The binder covered a surface of a bacterial BFN domain-containing protein made up of helices, strands and loops, where nonpolar side chains lay among polar and charged ones.

Target sequence: MKREVVEVMGSKKDNESKKEPEVKSNKIKMVVATVIVDSITQSPAVILKEENGNRFLPIWIGINEANAIMMELENIKFERPLTHDLIKNIFSTLGIKLKKIEVSDLKHSTYYATMYVELNGKEYQIDSRPSDAIAIALRLGSEIYVDELVFDKTRSSDFLKGIPTAIAEQKGEALLEIISEEDFGKMKM

Starting sequence of the 64-residue minibinder: ESRRERLRRYLYFMFRQYFREFNGKGSRFNPDAIFENIDDETFDRLLRRFRRFLRRRGQRLKLD

All structures and outcomes described here came from computational prediction and assessment of the interface, and none was measured.

In the binder's first helix, Arg6 and Arg9 engaged target Glu74, Tyr10 hydrogen-bonded to target Asn67, and Phe13 rested against target Val35, Ala66 and Met70. The binder's C-terminal loop ran along target Lys77 to Arg80, while its middle portion met the target's C-terminal stretch. Each mutant was made from the baseline, meaning the best design up to that point. Residues belong to the binder unless labelled as the target's.

## Mutant 1: Phe13Asn, Thr42Ser, Leu54Phe

Variant Phe13Asn/Thr42Ser/Leu54Phe was predicted to behave as a severely compromised binder. Phe13 had covered a nonpolar patch, while Thr42 and Leu54 in the third helix had touched target Leu176 and Phe78, respectively. The mutant could not be placed reliably on the target. A small, polar asparagine plausibly suited the patch poorly, but its effect was not isolated.

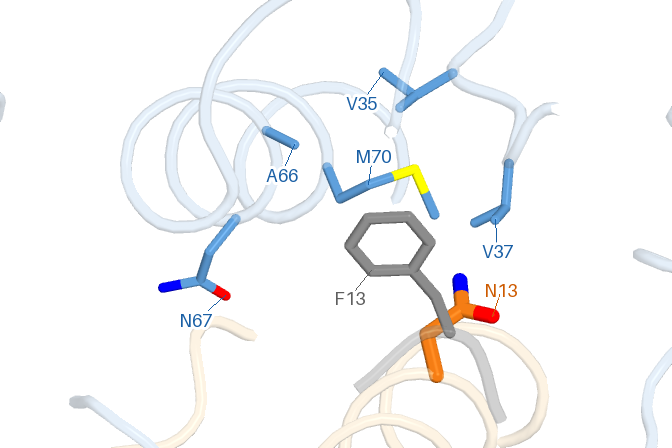
Phe13Asn overlaid on the earlier pose, with the old side chain gray, the new one orange, and target Val35, Ala66, Met70 and their neighbours blue. Here and below, any dashes link polar atoms that lie close in one sampled model; some don't hold up in repeat predictions, and the text doesn't count them.

## Mutant 2: Gln17Leu

The predicted affinity conferred by Gln17Leu exceeded that of the baseline. Gln17, in the first helix, had contacted target Val37. In a shifted pose, leucine lay against target Pro44, Ile63, Ala66 and Asn67, a largely nonpolar site that probably suited it better than an amide. Arg16 also gained a hydrogen bond to the backbone of target Val37, and Tyr18 met target Ile63 and hydrogen-bonded to target Asn64. Gln17Leu was carried forward.

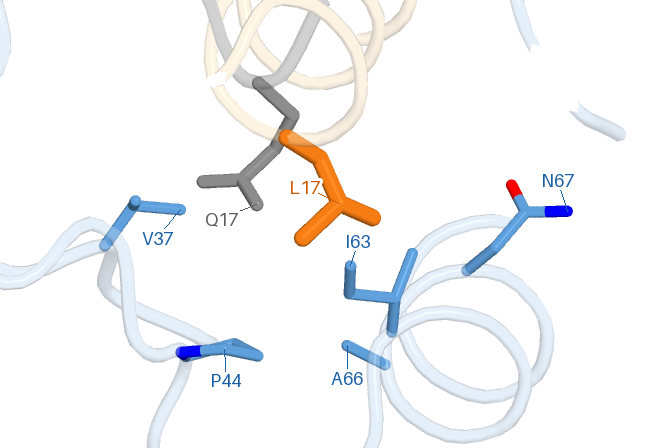
Gln17Leu with target Val37, Pro44, Ile63, Ala66 and Asn67.

## Mutant 3: Arg20Ala, Leu54Arg, Arg60Tyr

Relative to the baseline, Arg20Ala/Leu54Arg/Arg60Tyr gave a far poorer predicted binder. Loop position 20 lost a marginal contact with target Gln42, while Tyr60 preserved the backbone hydrogen bond to target Glu79. Arg54 still met target Phe78, but placed a charge where leucine had offered a nonpolar surface, a possible liability. The pose moved, separating Gln59 from target Arg80 and Leu17 from target Ala66. The mutations were discarded.

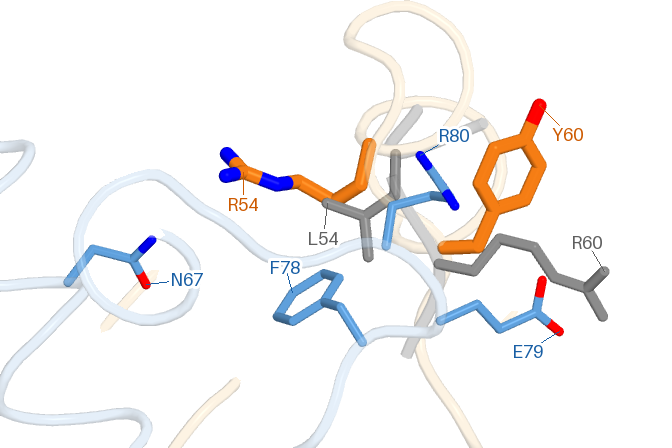
Arg60Tyr and Leu54Arg with target Phe78, Glu79 and Arg80, the old binder overlaid on the new pose.

## Mutant 4: Arg6Met, Arg16Glu, Glu36Asn

Variant Arg6Met/Arg16Glu/Glu36Asn was modelled as a greatly compromised binder. Arg6 had hydrogen-bonded to the backbone of target Glu74, and Arg16 to target Ser39 and the backbone of target Val37. Glu36, in the second helix, had no consistent partner. No dependable complex emerged, perhaps because methionine and glutamate side chains could not replace arginine as hydrogen-bond donors.

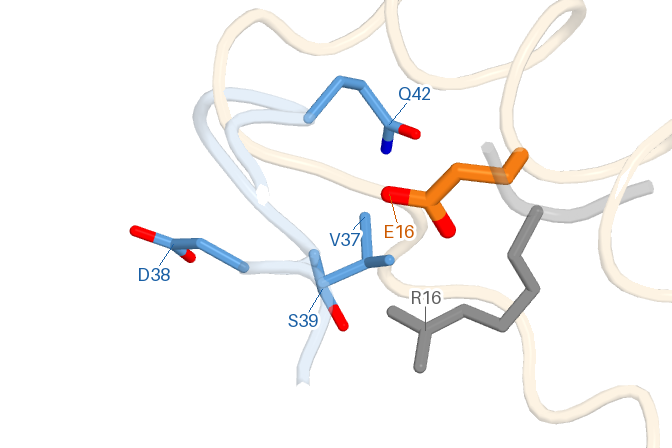
Arg16Glu overlaid on the earlier pose, with target Val37, Asp38, Ser39 and Gln42.

## Mutant 5: Tyr10Asn, Phe13Tyr, Leu17Val

The computed affinity conferred by Tyr10Asn/Phe13Tyr/Leu17Val fell far below that of the baseline. The original first-helix residues had together covered the target from Pro44 and Ile63 across Met70 to Ile76. The mutant's binding mode was uncertain. Shortening two side chains and adding a hydroxyl at a nonpolar patch could each have spoiled the fit.

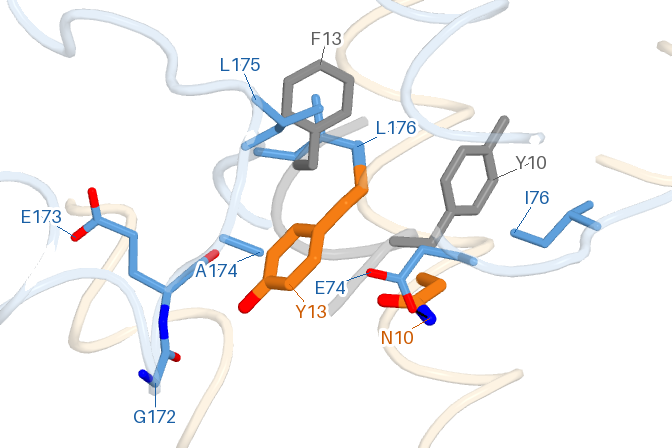
Phe13Tyr and Tyr10Asn with target Glu74, Ile76 and Gly172 to Leu176.

## Mutant 6: Phe29Tyr

Relative to the baseline, Phe29Tyr gave an approximately equivalent predicted binder. This loop position had lacked a stable contact, and tyrosine reached target Ile179. Thr42 and Phe50 gained contacts with target Leu176 and Met187, respectively, while Tyr18 lost its hydrogen bond to target Asn64. These changes may have been minor or offsetting, and Phe29 was retained.

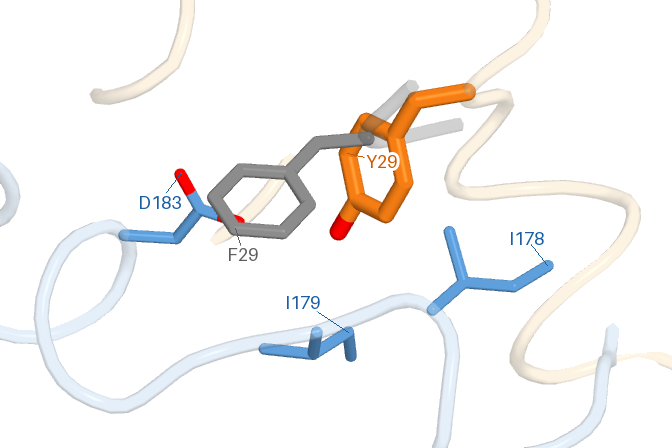
Phe29Tyr with target Ile178, Ile179 and Asp183.

## Mutant 7: Arg16Gln

Variant Arg16Gln was predicted to bind about as well as the baseline. Glutamine stayed against target Val37 in a shifted pose but lacked arginine's hydrogen bonds to target Val37 and Ser39. Those bonds therefore appeared dispensable, and their loss alone was unlikely to explain mutant 4. The baseline was unchanged.

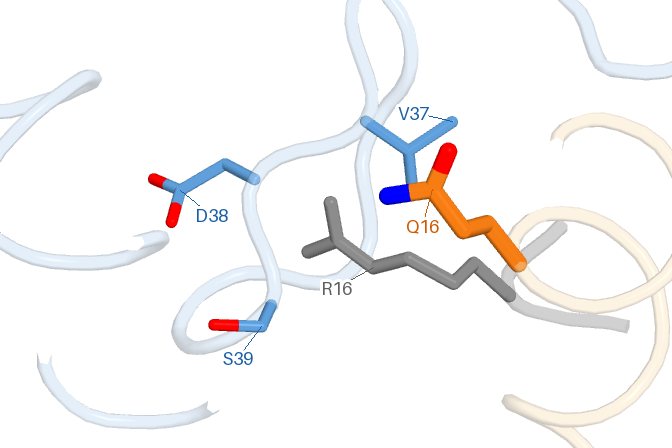
Arg16Gln with target Val37, Asp38 and Ser39.

## Mutant 8: Thr42Ser

The expected affinity conferred by Thr42Ser roughly equalled that of the baseline. Neither side chain consistently reached the target, which probably explained why removing a methyl group mattered little. New contacts elsewhere, with target Ile179, Asp183 and Gly185, brought no net benefit, and threonine was kept.

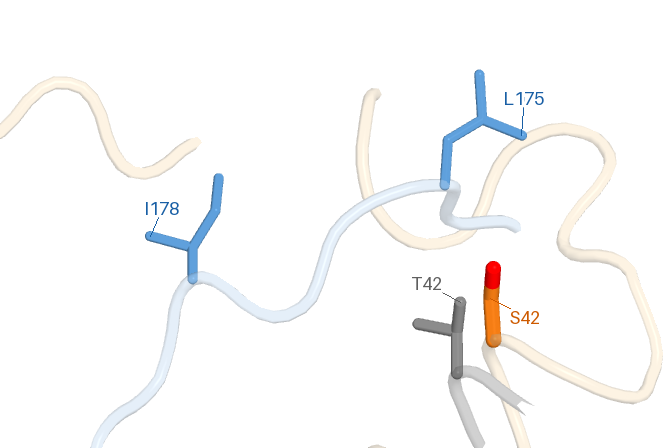
Thr42Ser with target Leu175 and Ile178.

## Mutant 9: Phe15Ile

Relative to the baseline, Phe15Ile left predicted binding essentially unchanged. Phe15, in the first helix, had no persistent partner in the baseline, whereas isoleucine met target Ile179 and Phe184. Ile34 and Leu46 also reached target Leu175 and Leu176, respectively. Added contact with the target's C-terminal stretch again yielded no advantage, and the mutation was set aside.

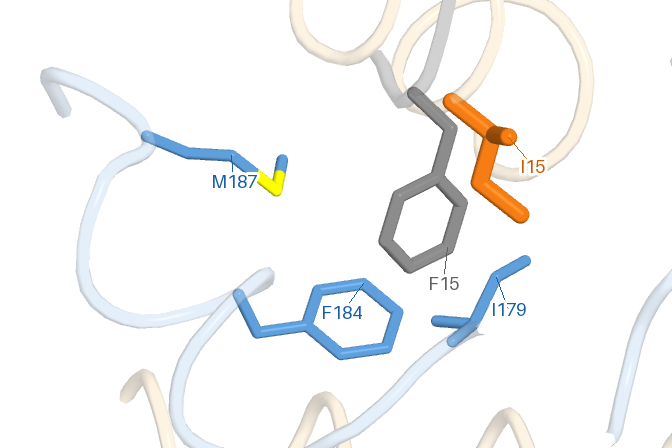
Phe15Ile with target Ile179, Phe184 and Met187.

## Mutant 10: Phe19Pro

Variant Phe19Pro was predicted to behave as an improved binder. Both residues only grazed target Gln42, and Tyr18 lost its hydrogen bond to target Asn64 as the pose shifted, so the contacts did not explain the gain. Proline restricts the backbone and may have steadied the loop following the first helix. Phe19Pro joined Gln17Leu in the baseline.

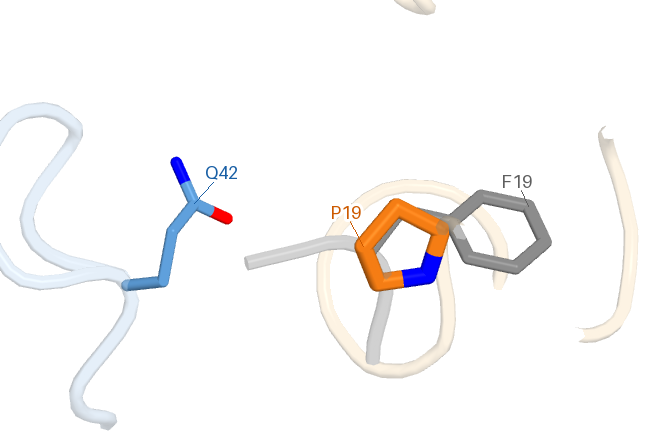
Phe19Pro with target Gln42, the old binder overlaid on the new pose.

## Mutant 11: Tyr12Phe, Leu17Met, Gln59Leu

The modelled affinity conferred by Tyr12Phe/Leu17Met/Gln59Leu trailed that of the baseline. In an altered pose, first-helix position 12 kept only a trace of its contact with target Gln170. Met17 still met target Pro44 and Ile63 but exchanged target Asn67 for target Val37. In the C-terminal loop, Leu59 only brushed target Phe78 and Leu82 and lacked glutamine's hydrogen bond to the backbone of target Arg80. Any of these changes could have outweighed a new salt bridge between Arg60 and target Glu79.

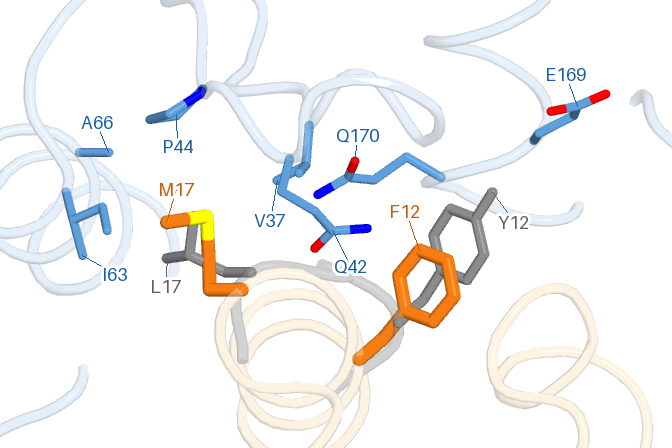
Leu17Met and Tyr12Phe with target Val37, Pro44, Ile63 and Gln170.

## Mutant 12: Arg6Tyr, Gln59Ala, Lys62Pro

Relative to the baseline, Arg6Tyr/Gln59Ala/Lys62Pro made the design a much poorer predicted binder. Arg6 had engaged target Glu74, Gln59 had met target Phe78 and Arg80, and Lys62 had formed a backbone hydrogen bond with target Lys77. The mutant's position could not be established. Proline lacks a backbone NH and may have disrupted the pairing of the loops, although the other mutations could also have contributed.

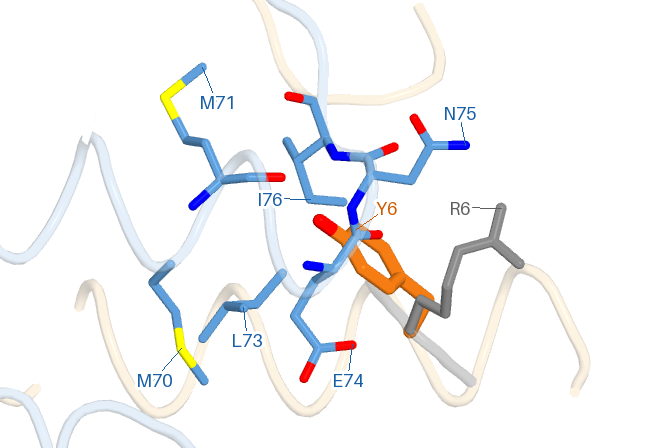
Arg6Tyr overlaid on the earlier pose, with target Leu73, Glu74, Asn75 and Ile76.

## Mutant 13: Arg16Gln

Variant Arg16Gln, now in the Pro19 background, was computed to be about equivalent to the baseline. Glutamine maintained contact with target Val37 but hydrogen-bonded to target Gln170 instead of the valine's backbone. Arginine's charge again seemed unnecessary here, and the baseline stood.

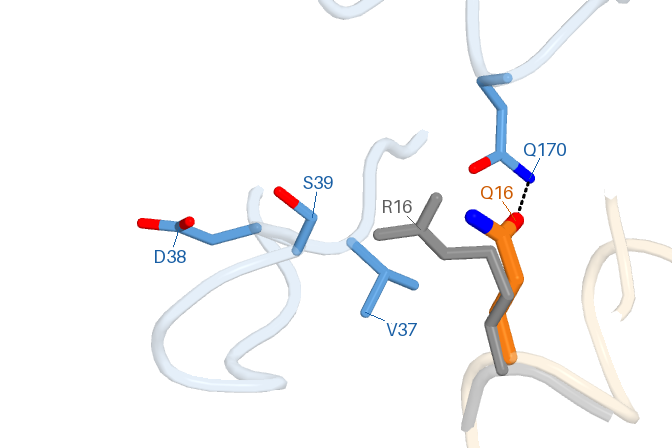
Arg16Gln with target Val37, Asp38, Ser39 and Gln170.

## Mutant 14: Met14Asn, Phe15Ala, Arg16Gln

The predicted affinity conferred by Met14Asn/Phe15Ala/Arg16Gln exceeded that of the baseline. Met14, in the first helix, had simply rested against target Asn67, whereas asparagine hydrogen-bonded to it. Position 15 had no lasting contact before or after, and Gln16 remained on target Val37. As the pose adjusted, Tyr10 moved against target Asn67, Leu17 reached target Val37, and Gln59 left target Arg80 for target Leu82. The new bond between amides was a plausible contributor, but Met14Asn was never tested alone. All three mutations were carried forward.

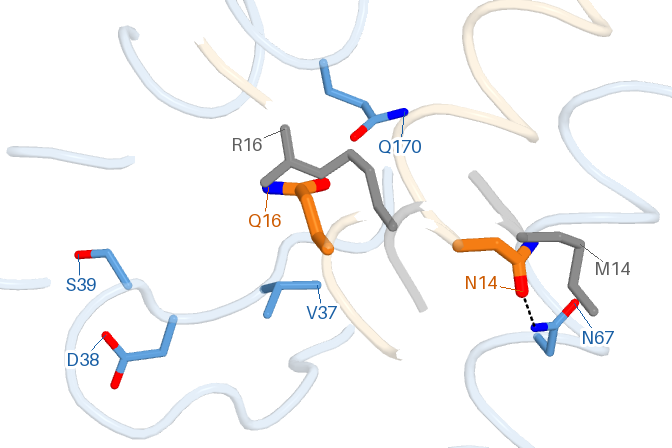
Arg16Gln and Met14Asn with target Val37, Ser39, Asn67 and Gln170.

## Mutant 15: Leu54Phe

Relative to the baseline, Leu54Phe produced a far poorer predicted binder. Both side chains contacted target Phe78, and the shifted pose even added contacts, including one between Phe50 and that same residue. The contacts thus did not account for the loss, although the larger, rigid ring may have fitted less well. This mutation might also have contributed to the outcome of mutant 1.

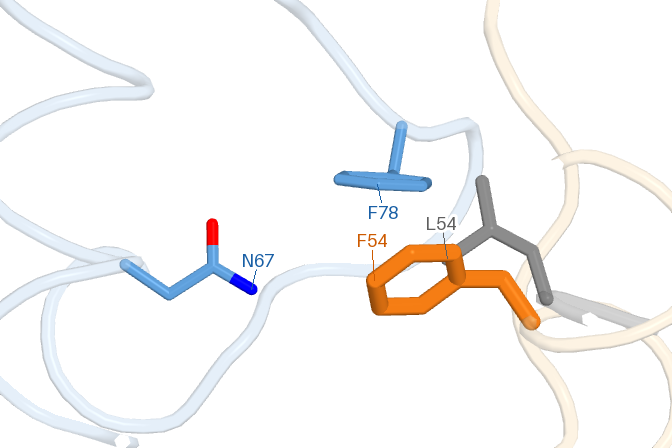
Leu54Phe with target Asn67 and Phe78.

## Final design and interface preferences

The best design was mutant 14, which carried Met14Asn, Phe15Ala, Arg16Gln, Gln17Leu and Phe19Pro. It was predicted to bind far better than the starting design, and its interface was modelled with confidence.

Final sequence: ESRRERLRRYLYFNAQLYPREFNGKGSRFNPDAIFENIDDETFDRLLRRFRRFLRRRGQRLKLD

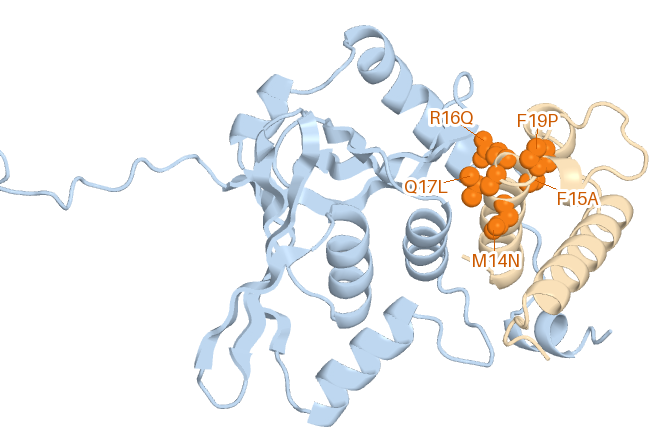
The final complex, with the target pale blue, the binder pale orange and side chains that differ from the start as orange spheres.

The predictions favored a first helix with a nonpolar face: leucine at position 17 against target Val37, Pro44 and Ile63, and aromatic residues at positions 10 and 13 around target Met70. Polar partners flanked this face, with Tyr10 and Asn14 hydrogen-bonding to target Asn67, and Arg6 and Arg9 engaging target Glu74. Of these positions, only 17 was tested individually. Position 16 accepted arginine or glutamine, and proline was preferred to phenylalanine at position 19.

At the neighbouring target loop, the predictions favored leucine at position 54 beside target Phe78, with backbone hydrogen bonds from positions 60 and 62 to target Glu79 and Lys77. They disfavored phenylalanine at position 54, as well as combinations that put a charge there, replaced Arg6, Tyr10, Phe13 or Gln59, or placed proline at position 62. Extra contact with the target's C-terminal stretch offered no predicted advantage.